# Minibinder mutations against a MORN repeat variant

The target is a MORN repeat variant from Bergeyella zoohelcum.

Target sequence: MIPAVDKKFEKFDVEDFYNNIKNDFYVKKLNNKIIIAFLHNSEYIITEYDSEFFFKIDKAFHSNGYLKLKYLSFNNGSPIGKIYFFDESGKLIKEEDTDIGYDFGPMEVLRYCKKNGISLPKGYQEYGFHTRVLKLEREGKKVWKIFYPIKSDLMKEIVLDGKTGKELEIKFKPIKNS

Starting binder sequence: MSEIKKKMAKFSKGIMKKYPEYGTFANRAEFYAENVEDMSDTTADLNYNKLYFEAVMVVGQKNTKELIKEVEAQ

The two are predicted to dock like this:
């Protein structure tokens, strides 16, 4: 299951934010969803988690409360699909396809993780070290990097070819100061 | 390296140096520091926001802002 992200303009309820902010965070819980928001560099940064999904919705709003950008990402990882950008007047000005060059795409990564017993986080995971999935580019080669705990003191890194999903590197790293 | 990547690298390395006793947090920061050069500028900017959020959750907003001031002055 993948949450929906569309091209529609949105307004952030700035009044609600300031009326309900606590310890620098706005947190709203509704059924399976958790919305976490905070102010950073005069912009409102919002993350919408759903306990049934491996993906979250990330949004940023301009200081005037008008949508600046929105996209999907792994709950603990890189954006997937398209990022939609809006100017301060609410006009859609750009779409960036984050999956260009990833023929082995986000759904293939999900299947890879399931097949290999790699636990991907669903919904919001407050503390602890959870599997992290990044898109990276090395000398023009697009790759996935998966970084996850296998023991209380040991992490595993896997690098997958972004086009084929071939395992290019496997490394083990100790957890520092654990 | 672009300006956003430089900021990300400084921030992540600063976390490792100032807060090494927060093992999982320091490991996350190290992961970002090791990989930031291979990110696109868009990805680096978005990951900076995520790292800022994580830092505020772990050490608080005051400490996070102080750290950012320190590392950007270097």

Every structure here is a computed model of the complex, and every binding outcome is a prediction drawn from those models.

## 1. N35W

The starting binder is the first template, and N35W is expected to hurt it. The asparagine lies against target L136 and K145 and hydrogen-bonds to that lysine. With tryptophan, the binder cannot be placed reliably, perhaps because the ring is too bulky here.

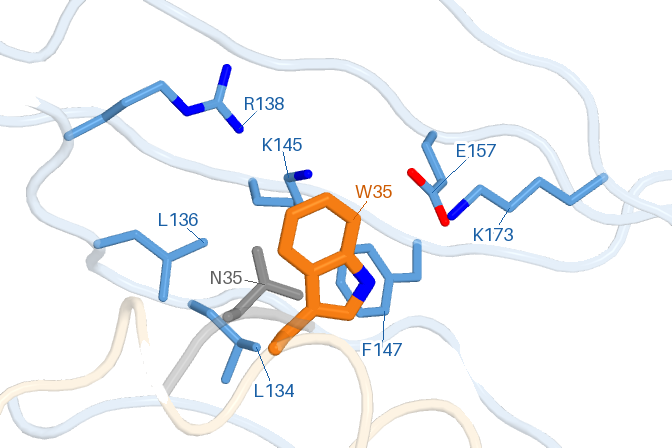
N35W near target L136 and K145, with the old side chain gray, the new one orange and target residues blue. Dashes in these pictures mark polar contacts in a single prediction; the text counts only contacts that most of the models share.

## 2. L46H

Predicted affinity rises sharply with L46H. Histidine keeps leucine's packing against target Y71 and P79 and adds hydrogen bonds to Y71 and the G77 backbone, so the site seems to reward a compact ring with polar atoms. Elsewhere, binder T42, Y48 and N49 gain contact with target I83, H40 and I45, respectively. This mutant becomes the template.

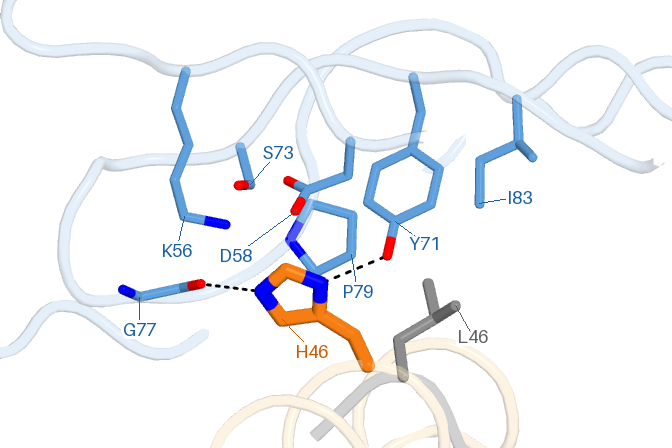
L46H beside target Y71, G77 and P79.

## 3. N27M and T42Y

Together, N27M and T42Y are disfavored by the calculation. Binder M27 reaches target M155 and I175 but gives up a hydrogen bond to R132. Binder Y42 likewise reaches target T98 and loses the bond to E96. The extra packing may not repay those polar losses, though neither mutation is tested alone.

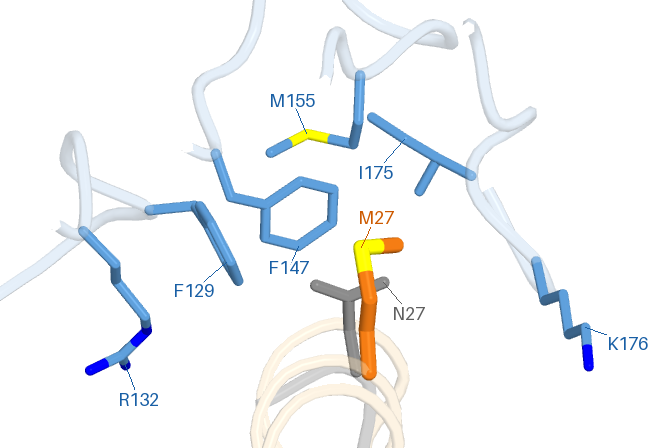
N27M among target F129, R132, M155 and I175.

## 4. E30R, F31L and F53V

Predicted binding is much weaker with E30R, F31L and F53V. In the template, binder E30 forms a salt bridge with target K176, binder F31 rests against target R132, L134, K145 and F147, and binder F53 covers target F25, I36 and F38. The mutant has no dependable docked arrangement. Charge reversal, the loss of the aromatic rings, or both could be responsible.

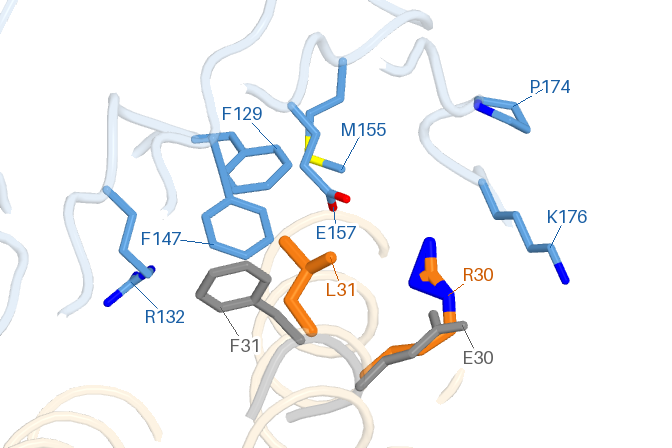
F31L and E30R with target R132, F147 and K176.

## 5. E21R, F31V and F53D

Combining E21R, F31V and F53D is expected to hurt badly. Binder position 21, in a loop, has little contact before or after. Binder V31 retains only target F147, while binder D53 loses target I36 and puts a carboxylate against target F25 and F38. Lost packing and a charge on a hydrophobic surface are both plausible costs.

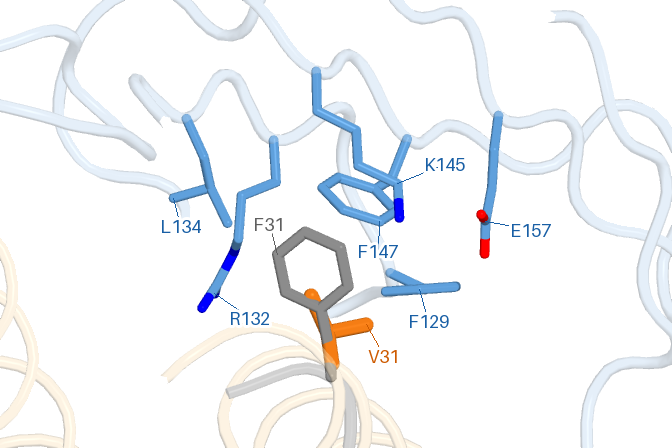
F31V facing target R132, L134, K145 and F147.

## 6. E34D and T42K

With E34D and T42K, predicted affinity falls. Binder D34 preserves the salt bridge to target K173, whereas binder K42 trades the hydrogen bond to target E96 for contact with Y71. Binder E30, Y48 and N49 also lose interactions, suggesting that the pair disturbs the wider fit.

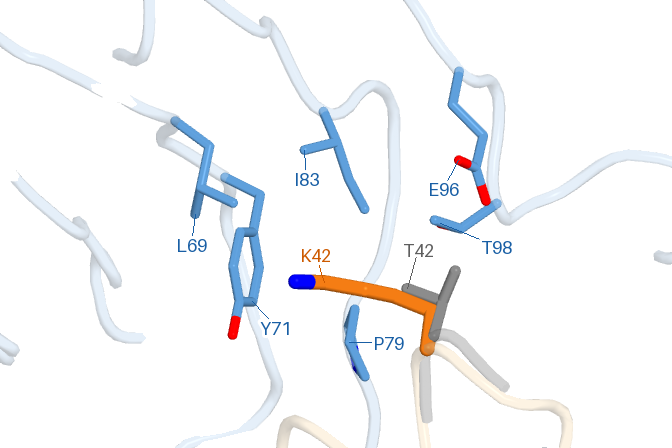
T42K near target Y71, I83 and E96.

## 7. Q61H

Q61H, in helix 4, weakens predicted binding. Histidine stays against target D24 and even adds a hydrogen bond to it, and binder F53 gains target Y124. However, binder E30 loses its salt bridge and binder T42 and Y48 lose packing, which may outweigh the gains.

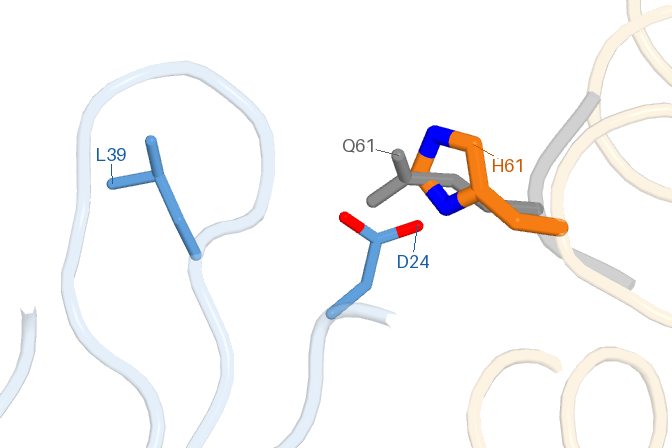
Q61H next to target D24.

## 8. M39S and H46F

The calculation strongly disfavors M39S with H46F. Binder M39, a loop residue, only grazes target L134 and L136, while binder H46 hydrogen-bonds to target Y71 and G77. The mutant finds no reliable placement. Phenylalanine's inability to make those bonds is a likely cause, but M39S may contribute.

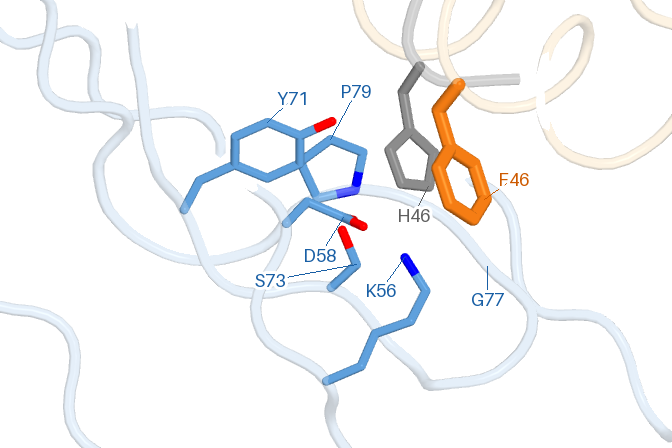
H46F with target Y71, G77 and P79.

## 9. H46W

Predicted affinity falls steeply with H46W alone. Tryptophan keeps target Y71 and P79 and extends to I83 and T98, but histidine's hydrogen bonds disappear, as does the packing by binder T42, Y48 and N49. Polar geometry appears to matter more here than added surface.

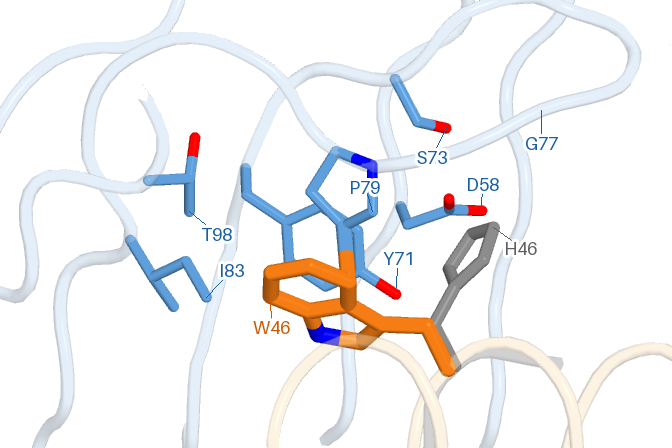
H46W among target Y71, P79, I83 and T98.

## 10. Y52N

Y52N is expected to hurt a great deal. The tyrosine, on helix 3, lies across target strand residues F38 and H40, and without it the model settles on no trustworthy complex. Asparagine is probably too small and polar to cover those rings.

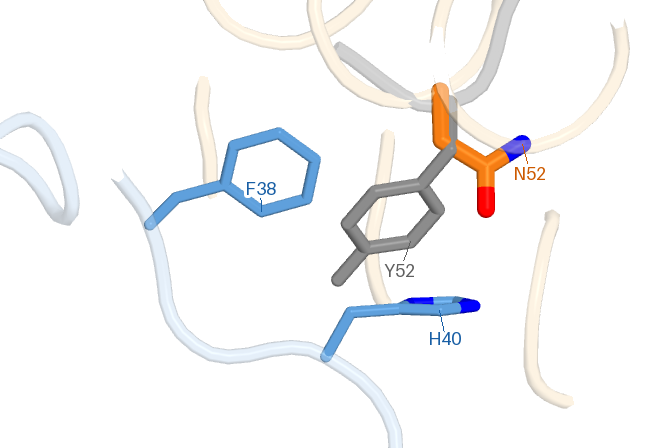
Y52N opposite target F38 and H40.

## 11. F53I

F53I leaves predicted binding about the same. Isoleucine loses target I36 but holds F25 and F38, while binder N49 and K50 pick up target F38 and N76, respectively. A sizeable hydrophobic side chain seems sufficient, even without a ring. The template keeps F53.

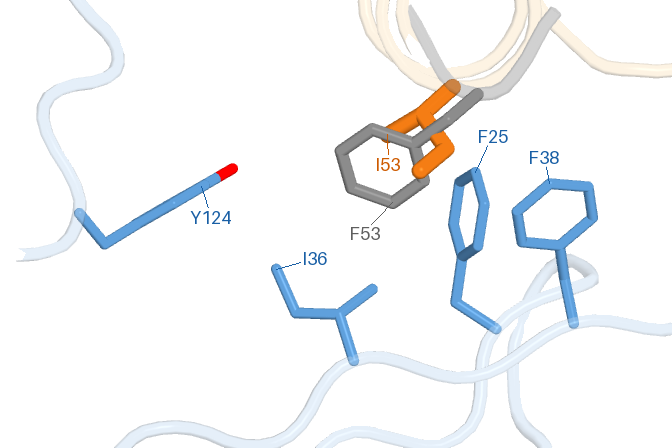
F53I against target F25, I36 and F38.

## 12. D38V

D38V is heavily disfavored by the calculation. The aspartate, late in helix 2, touches target L136 and R138, and its backbone hydrogen-bonds to that of target E137. The mutant's placement is uncertain. One possibility is that β-branched valine, a poor helix former, upsets this backbone pairing.

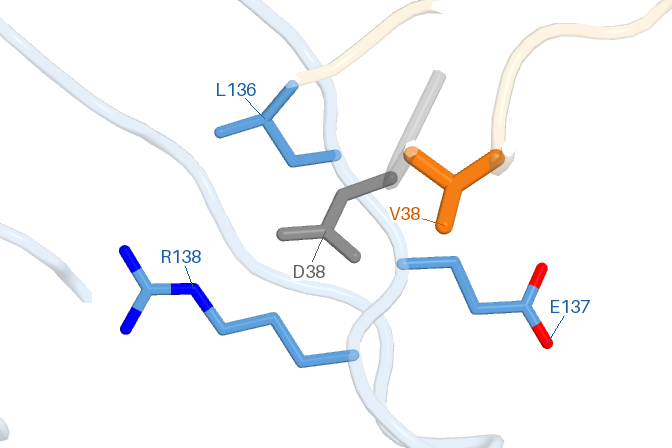
D38V beside target L136, E137 and R138.

## 13. D38H

Predicted binding is weaker with D38H. Histidine retains the packing against target L136 and R138 and the backbone pairing with E137, and adds a further hydrogen bond to that backbone. These contacts do not explain the decline.

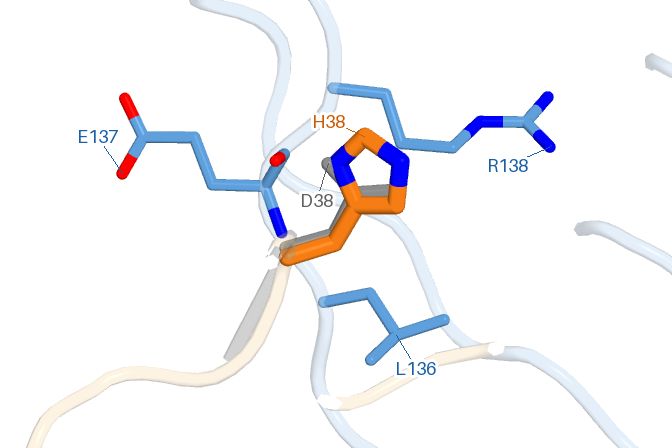
D38H alongside target L136, E137 and R138.

## 14. R28I

R28I is expected to help. The arginine hydrogen-bonds to the backbone of target G128 but holds its positive charge close to target R132. Isoleucine gives up that bond and nestles against target F129 and R132, while binder E54 gains a salt bridge to R132. Relief of charge repulsion is a reasonable explanation, and I28 joins the template.

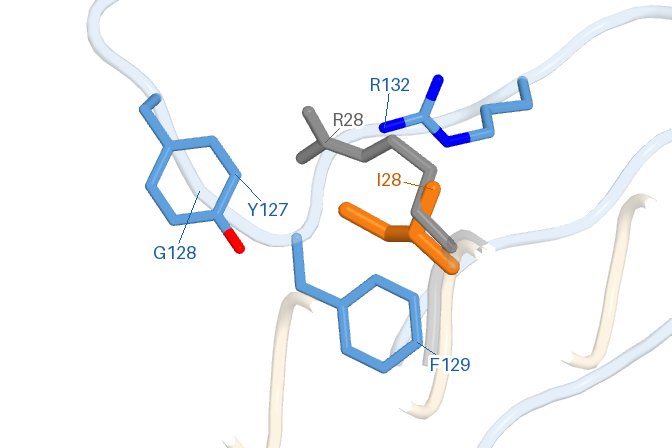
R28I near target G128, F129 and R132.

## 15. G23Y and D45Y

Predicted affinity rises with G23Y and D45Y. Binder G23 only brushes the target, and binder D45 has no consistent partner. Now binder Y23 leans on target N177 and S178, while binder Y45 meets target L69 and hydrogen-bonds to target E43. Both tyrosines widen the interface, so the credit cannot be assigned to one. Both are carried forward.

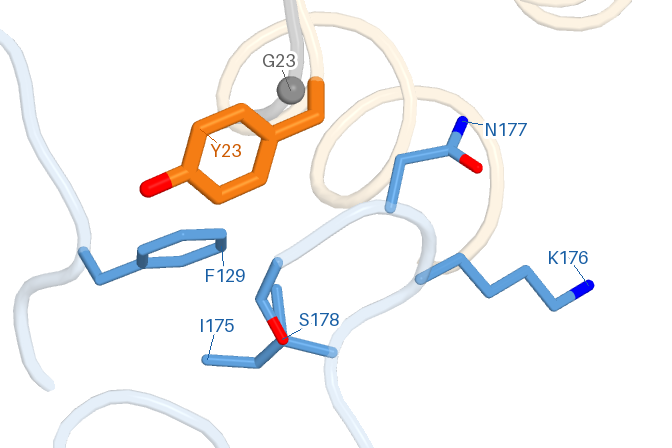
G23Y by target K176, N177 and S178.

## 16. F25L, T42S and T43D

The combination of F25L, T42S and T43D is favored by the calculation. Binder L25 keeps the backbone hydrogen bond to target Y127, and binder S42 keeps the bond to target E96 while letting go of I83. Binder D43 turns a marginal contact into a hydrogen bond with target S78. That bond may help, but its effect is not isolated, and several contacts shift elsewhere. All three mutations enter the template.

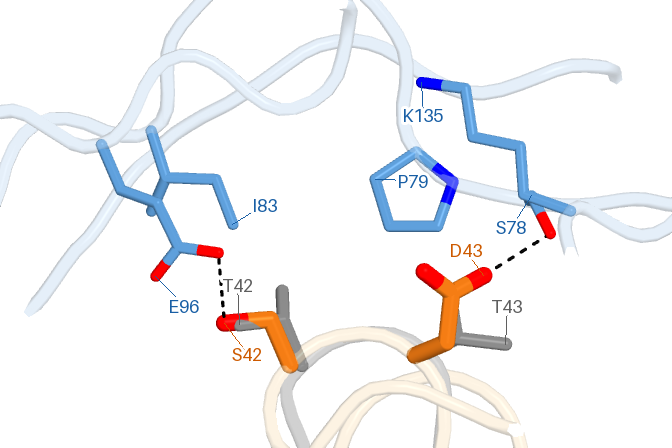
T42S and T43D with target S78, I83 and E96.

## 17. N35E

Predicted affinity holds roughly steady with N35E. Glutamate replaces the hydrogen bond to target K145 with salt bridges to K145 and R138, but binder F31 loses contact with target R132. That loss, or the cost of desolvating a charge, may cancel the gain. The template retains N35.

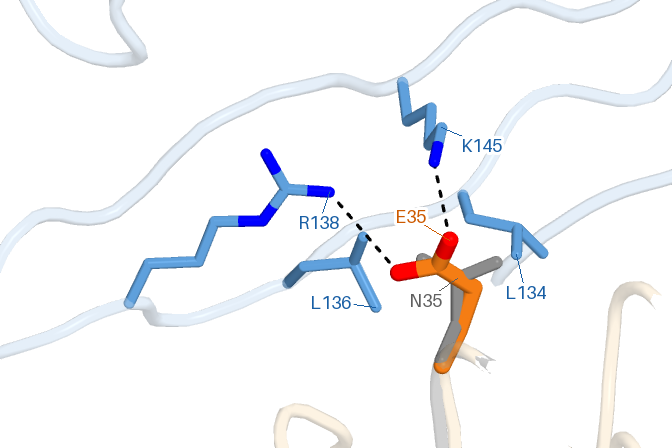
N35E among target L134, L136, R138 and K145.

## 18. D38K

D38K is expected to make little difference. Despite the reversed charge, lysine keeps the contacts with target L136 and R138 and the backbone bond to E137. This suggests that shape and backbone geometry count for more here than charge. D38 stays in the template.

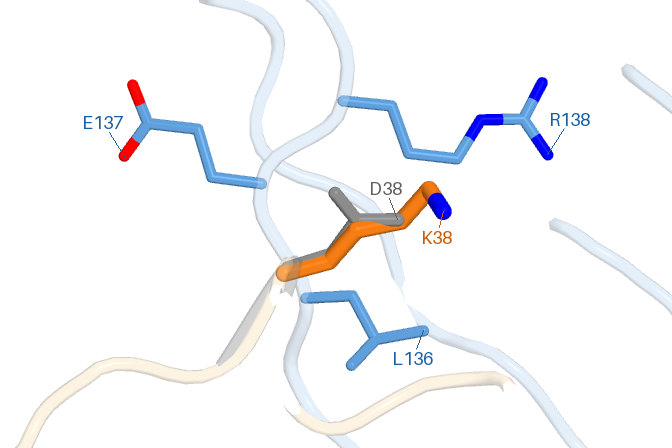
D38K next to target L136, E137 and R138.

## The best design and what the target wants

Mutant 16 is the best overall, with much stronger predicted binding than the start and a confidently modeled interface. It carries G23Y, F25L, R28I, T42S, T43D, D45Y and L46H.

Final binder sequence: MSEIKKKMAKFSKGIMKKYPEYYTLANIAEFYAENVEDMSDSDAYHNYNKLYFEAVMVVGQKNTKELIKEVEAQ

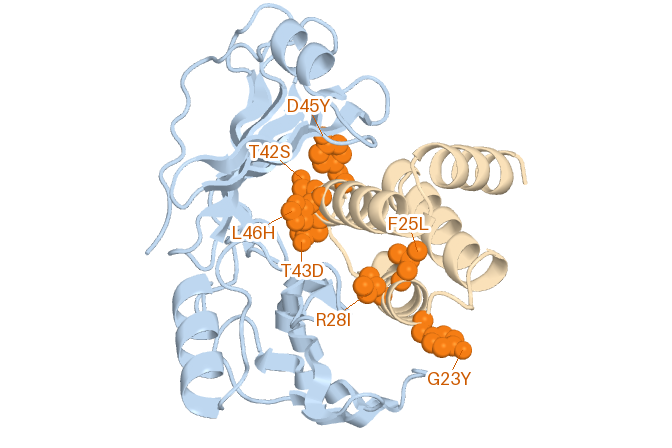
The final complex, with the target pale blue, the binder pale orange and side chains that differ from the start as orange spheres.

On binder helix 3, the predictions favor histidine at 46, hydrogen-bonded to target Y71 and the G77 backbone, well above leucine or tryptophan. They also favor tyrosine at binder 52, over target F38 and H40, and phenylalanine or isoleucine at binder 53, against target F25 and F38.

On helix 2, they favor a hydrophobic residue over arginine at binder 28, beside target R132. Binder 35 accepts asparagine or glutamate as a polar partner for target K145. Binder 38, which pairs with the backbone of target E137, accepts aspartate or lysine.

Less certain preferences, seen only in combined mutants, are for phenylalanine at binder 31, a small hydroxyl side chain at 42, aspartate at 43 and tyrosines at 23 and 45.

The predictions argue against tryptophan at binder 35, valine or histidine at 38, a small polar residue at 52 and, probably, a charge at 53. Extra contact alone is a poor guide, especially when it costs an existing hydrogen bond.